# Nanobody variants against a VOC family protein

The target was a VOC family protein from Pseudomonadota.

Target sequence: MIHHFSIPARDPAAVAAVLAEMIGGRAFRFPGPLPGAAMAVSGDPHGTMIEVYPDSVAMARGEGDEPVSYIPVPTDDRCMPFHALLSVPLDCAAIEAVGNRAGWRTRLFGRAAPGLPPVFHVIEVWVENRILLEVVPADLIGVYETYMQFERMDALHLSL

Starting nanobody, numbered sequentially along the chain: QVQLQESGGGLVQPGGSLRLSCAASGYISKYASTNWVRQAPGEGREWVSGIFPPGGIKYYADSVKGRFTIARDNVKNTLYLLMDSLKSDDTAVYYCARNDLGAFVLDFFDYWGQGTQVTVSS

In silico complex, binder last:
Amino acid sequence: MIHHFSIPARDPAAVAAVLAEMIGGRAFRFPGPLPGAAMAVSGDPHGTMIEVYPDSVAMARGEGDEPVSYIPVPTDDRCMPFHALLSVPLDCAAIEAVGNRAGWRTRLFGRAAPGLPPVFHVIEVWVENRILLEVVPADLIGVYETYMQFERMDALHLSL
Amino acid sequence: QVQLQESGGGLVQPGGSLRLSCAASGYISKYASTNWVRQAPGEGREWVSGIFPPGGIKYYADSVKGRFTIARDNVKNTLYLLMDSLKSDDTAVYYCARNDLGAFVLDFFDYWGQGTQVTVSS
Repeated sequence: MIHHFSIPARDPAAVAAVLAEMIGGRAFRFPGPLPGAAMAVSGDPHGTMIEVYPDSVAMARGEGDEPVSYIPVPTDDRCMPFHALLSVPLDCAAIEAVGNRAGWRTRLFGRAAPGLPPVFHVIEVWVENRILLEVVPADLIGVYETYMQFERMDALHLSL
Repeated sequence: QVQLQESGGGLVQPGGSLRLSCAASGYISKYASTNWVRQAPGEGREWVSGIFPPGGIKYYADSVKGRFTIARDNVKNTLYLLMDSLKSDDTAVYYCARNDLGAFVLDFFDYWGQGTQVTVSS
């Protein structure tokens, strides 16, 4: 399964603190080579966490036998197609409260094909009003888990 | 034990109105979708309308938008469907249905009522 991913931020420590509150975890400095990087650690038995990097750097592939490197990039406010869905130990009202206190657009939406009723609902949490995380209460994620199965995708004719 | 009981069906002329009720007993999850589903003679089931309790969000099938209104009385644990401008193709058995995790997809509904007949005849 996915154990971690990273997102860019203008203020990594502040973002990590808000995300830690959402996931019921704790925020830490990230012990990598980048000054100012942070992480929101869930405290689950799998080490699930979110890394938060300054938006002034990017990851670049290494040459030959060298691992990933970090290169300076101009900061920008571009929207991107990257997003993630995560379940959290908060109800909908609590998720909205955390996001709204941070000044982030935080709104409940249904997810459906056009013209159909929602299969499941997410709270769109727009981190720094730029990066989408879809956040779902843990006691509401069961419908997503029931829907996102091979048999259902086959019945919908979605196999590539 | 969750139980759902519909009432308010009947015979009505085209252009008429009806109000359906669904009384619920037992525990209702704070996330439970509460829904109206209809089945016309010889047809499959068609989802009509539902409520997602967080935010009180109401959804409608395109076939009923602007004509039907869903509402919930939290004190009485009763779901309503106000049906206006009824047409002959609204003739069906109307069911109250529910999913405790907020799904609005027919095969996800965990609990169903017995149904109430609505007949729109010219």

All structures, and all judgments of whether a substitution strengthened, weakened or preserved binding, were computed rather than measured.

## 1. F108V

The F108V mutant was predicted to be a worse binder than the starting design, the initial baseline. In CDR3, Phe108 had rested against the target's helical residues Val143, Thr146, Tyr147 and Arg152. Valine only grazed Arg152 and was probably too short to cover this surface.

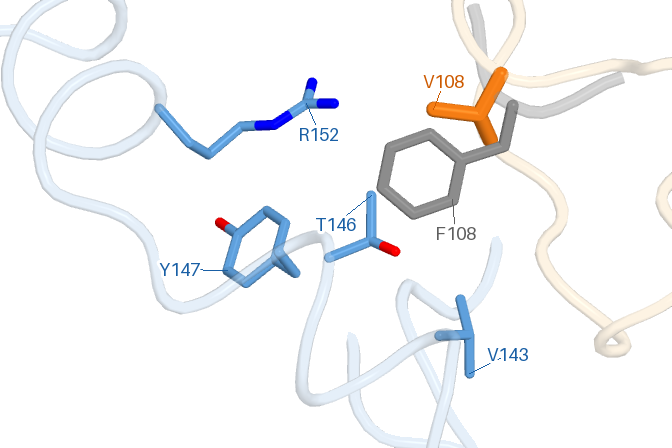
F108V, with the old side chain in gray, the new one in orange, and target residues Val143, Thr146, Tyr147 and Arg152 in blue. In every panel, a dashed line is a polar contact in that particular model; the text goes by what most predictions agree on, which may be fewer bonds.

## 2. V105L

When introduced into CDR3, V105L had little effect on predicted binding and was not kept. Leucine retained valine's contact with target Val119 and also reached Tyr147, but binder Phe104 lost its backbone hydrogen bond to target Pro118. The gain and loss may have cancelled.

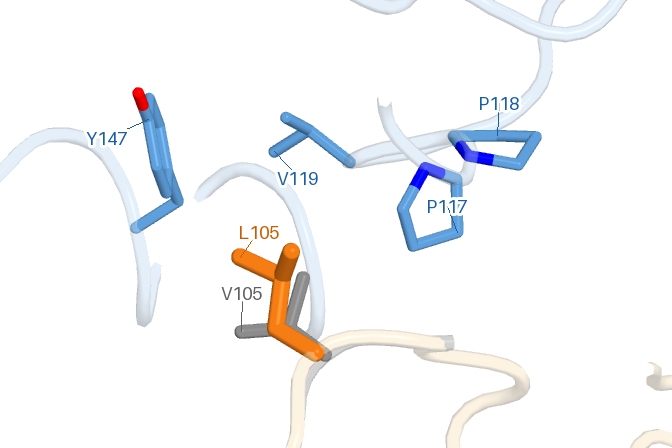
V105L with target Pro117, Pro118, Val119 and Tyr147.

## 3. F52L and P54L

Per the model, binding after F52L and P54L fell far below the baseline. In CDR2, Phe52 had contacted target Leu108, His121 and Leu140, while Pro54 had met target Cys92. Neither leucine could be placed reliably, and their effects could not be separated.

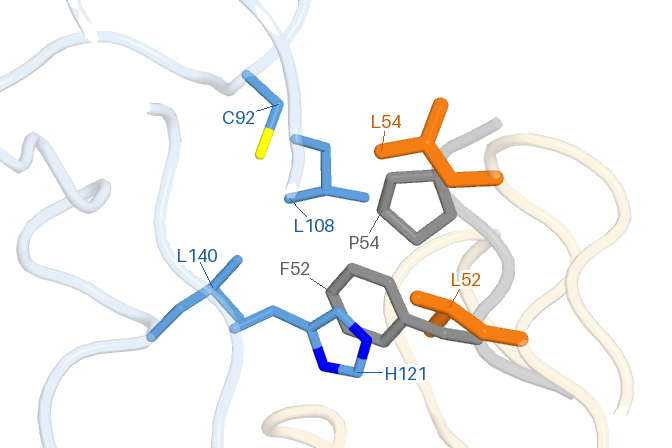
F52L and P54L with target Cys92, Leu108, His121 and Leu140.

## 4. A103V

Once A103V was introduced, the nanobody became a weaker predicted binder than the baseline. Ala103 in CDR3 had lightly brushed target Pro118, Val119 and Val143. Valine's position was uncertain, so crowding by its branched side chain was only a possible explanation.

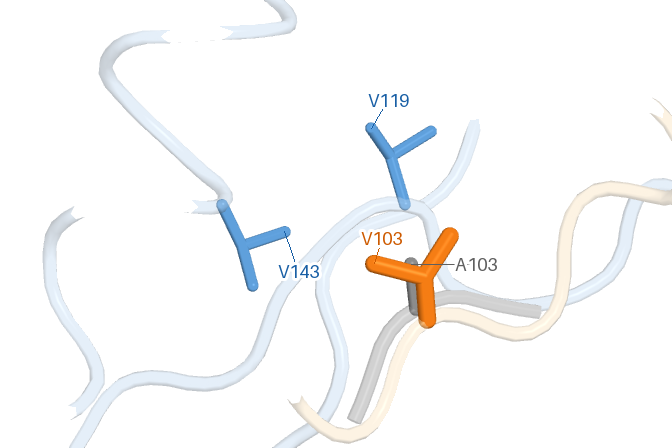
A103V beside target Val119 and Val143.

## 5. F108P

The computed effect of F108P on binding was strongly detrimental relative to the baseline. Proline had no dependable modelled position. It removed the ring that had covered target Val143, Thr146, Tyr147 and Arg152, and may also have strained the CDR3 backbone.

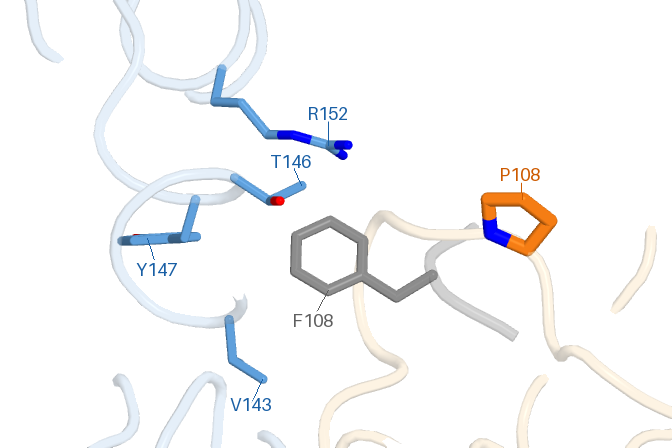
F108P with target Val143, Thr146, Tyr147 and Arg152.

## 6. I57Y and A103K

With I57Y and A103K, the nanobody was predicted to bind far more loosely than the baseline. Ile57 in CDR2 had leaned on target Leu108, and binder Ala103 had only skimmed the target. Neither replacement was placed with confidence. Added bulk at either site, or lysine's charge, could have been responsible.

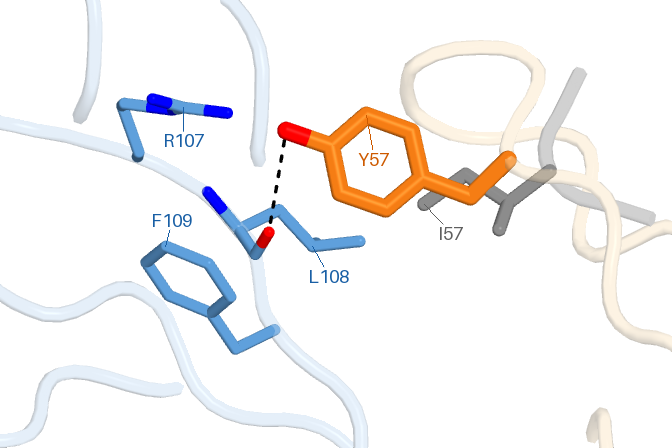
I57Y near target Arg107, Leu108 and Phe109.

## 7. F104L

The F104L mutant was a better predicted binder and became the baseline. This CDR3 leucine gave up contact with target His121 but preserved the packing against Pro117 and Pro118 and the backbone hydrogen bond to Pro118. Binder Phe108 also gained contact with target Val119, suggesting that the loop settled more snugly.

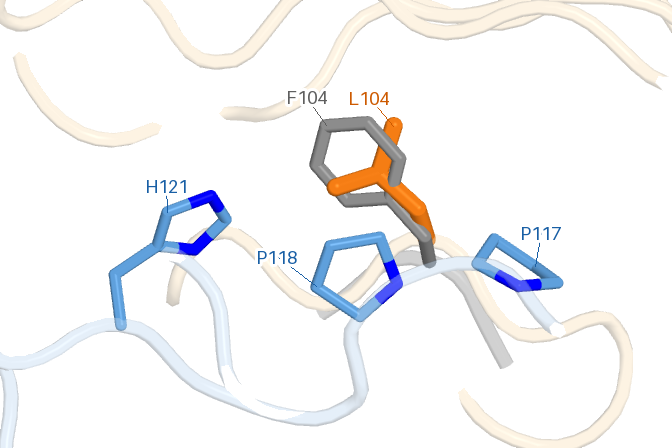
F104L with target Pro117, Pro118 and His121.

## 8. V105L

When added to the F104L baseline, V105L left predicted binding about the same and was set aside. Leucine touched target Pro117 as well as Val119. In both backgrounds, extra reach from this position brought no clear benefit.

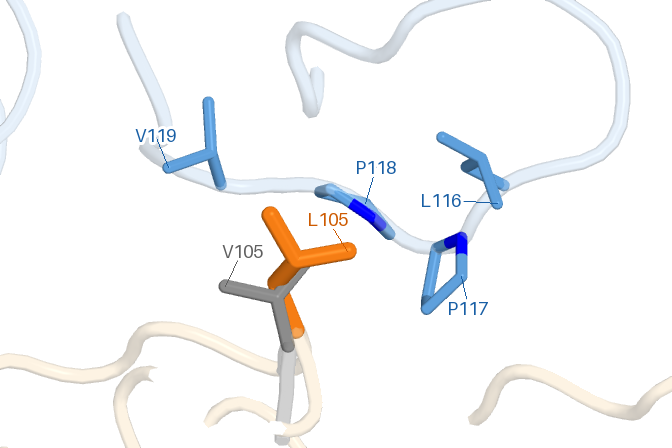
V105L with target Leu116, Pro117, Pro118 and Val119.

## 9. I57L

Modelled binding after I57L moved upward from the baseline, and the substitution was carried forward. Both isomers lay against target Leu108, so the contacts did not explain the gain.

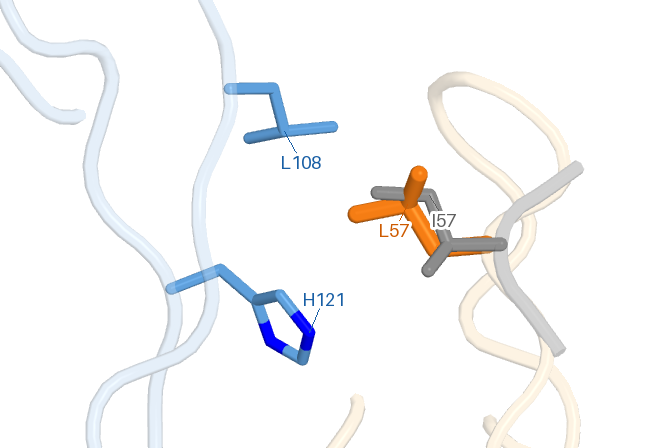
I57L beside target Leu108 and His121.

## 10. P53L and A103S

Once P53L and A103S were introduced, the nanobody became a tighter predicted binder, and both joined the baseline. Position 53 in CDR2 made no consistent target contact before or after. Binder Ser103 formed a hydrogen bond to the backbone of target Val119, and binder Leu101 gained contact with target Leu140. A small hydroxyl-bearing side chain plausibly suited this spot, but neither substitution was tested alone.

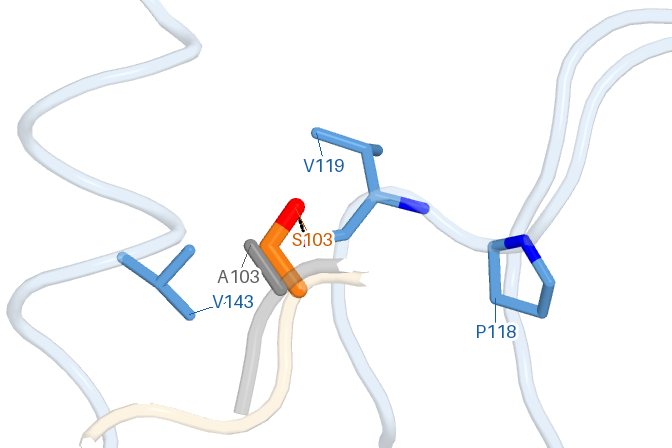
A103S with target Pro118, Val119 and Val143.

## 11. Y31R

The effect of Y31R on predicted binding was severely detrimental. In the baseline, Tyr31 of CDR1 lay against target Cys92, Pro137, Asp139 and Leu140. Arginine kept the Asp139 and Leu140 contacts and formed a salt bridge with Asp139. However, binder Lys30 lost its salt bridge to target Asp91, while binder Leu101 and Leu104 stopped packing against target Leu140 and Pro118, respectively. The new charge pair apparently could not replace the ring's fit.

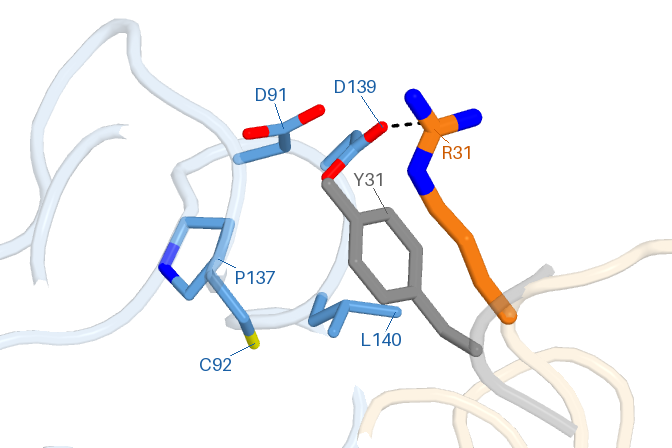
Y31R with target Asp91, Cys92, Pro137, Asp139 and Leu140.

## 12. Y31M and L101I

With Y31M and L101I, the nanobody was expected to bind much more loosely than the baseline. Met31 found no lasting contact, and Ile101 in CDR3 held target Val143 but lost Leu140 and Gly142. Binder Ser103 gained contact with target Val143, yet the binder's Lys30 salt bridge disappeared and its Phe108 left target Val119 and Tyr147. Either substitution could have driven this broad disturbance.

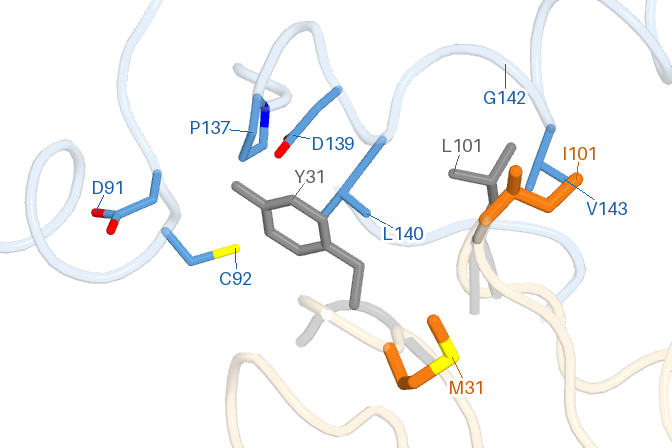
Y31M and L101I with target residues including Asp91, Pro137, Leu140 and Val143.

## 13. Y59I

The Y59I mutant was predicted to be a far worse binder than the baseline. Tyr59 in CDR2 had nestled against target Pro118 and His121 and hydrogen-bonded to the histidine. Isoleucine, shorter and without a hydroxyl, made no persistent contact, and binder Leu101 also parted from target Leu140.

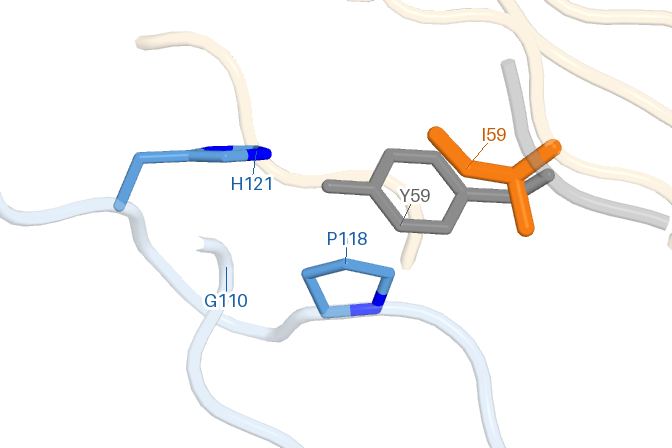
Y59I with target Gly110, Pro118 and His121.

## 14. Y59M

When introduced into the baseline, Y59M greatly impaired predicted binding. Methionine could not be positioned reliably. Like isoleucine, it lacked tyrosine's ring and hydroxyl, suggesting that hydrophobicity alone was insufficient beside target Pro118 and His121.

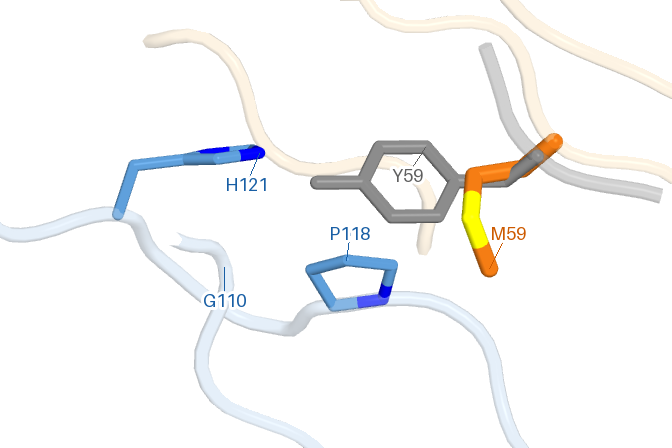
Y59M with target Gly110, Pro118 and His121.

## 15. L101N

Per the model, binding after L101N moved downward from the baseline. Binder Leu101 had spanned Leu140, Gly142 and Val143 on a helical stretch of the target, whereas asparagine met only Val143. A polar amide was probably a poor match for this nonpolar patch.

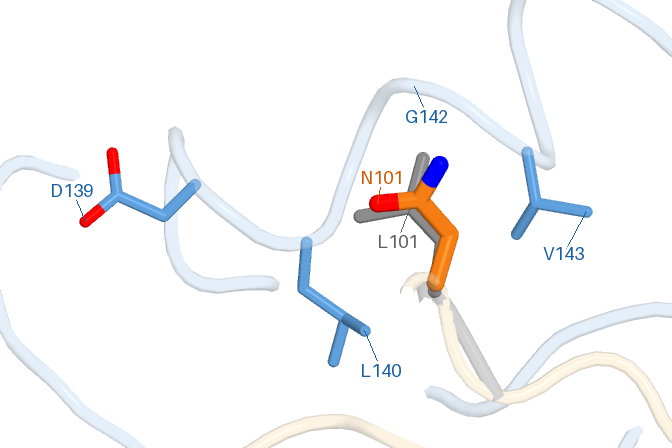
L101N with target Asp139, Leu140, Gly142 and Val143.

## 16. L104G and F108V

Once L104G and F108V were introduced, the nanobody became a much weaker predicted binder than the baseline. Gly104 kept the backbone hydrogen bond to target Pro118 but no longer packed against it or Pro117, and Val108 scarcely reached target Arg152. A new hydrogen bond from binder Tyr59 to the backbone of target Gly110 did not compensate. F108V alone had been unfavorable in the starting design, and lost packing at 104 may have added to that cost.

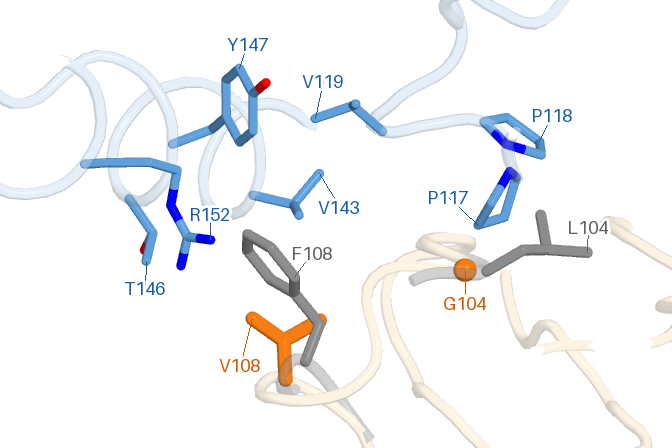
L104G and F108V with target residues including Pro117, Pro118, Tyr147 and Arg152.

## Final design

The best design carried P53L, I57L, A103S and F104L. It was predicted to bind far better than the starting nanobody, and its interface was modelled with confidence.

Final sequence: QVQLQESGGGLVQPGGSLRLSCAASGYISKYASTNWVRQAPGEGREWVSGIFLPGGLKYYADSVKGRFTIARDNVKNTLYLLMDSLKSDDTAVYYCARNDLGSLVLDFFDYWGQGTQVTVSS

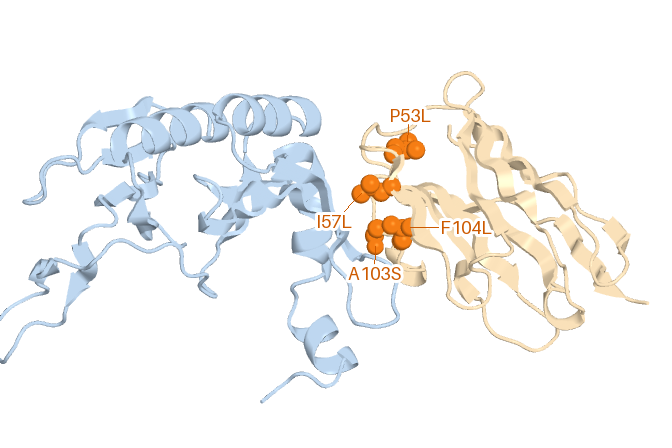
The final complex, with the target in pale blue, the binder in pale orange and the side chains that differ from the start as orange spheres.

## What the target wanted from a binder

The predictions favored aromatic anchors on the binder: Tyr31 against target Pro137 and Leu140, Tyr59 hydrogen-bonded to target His121, and Phe108 across the target's helical surface around Val143 and Tyr147. Every mutant that replaced one of them fared worse, even when it gained a salt bridge.

Leucine was favored at binder position 57 against target Leu108, at 101 against target Leu140 and Val143, and at 104 against target Pro117 and Pro118. Valine sufficed at 105. Serine was favored at 103, though tested only alongside P53L. The final model also held a backbone hydrogen bond from binder Gly102 to target His121, framework Trp47 against target Pro117, and salt bridges from binder Lys30 and Asp107 to target Asp91 and Arg152, respectively, but these binder positions were never varied.

Besides removal of the anchors, the predictions argued against asparagine at 101 and valine at 103. F52L, P54L, I57Y, L101I, A103K and L104G also warranted caution, although each appeared only in an unfavorable double mutant.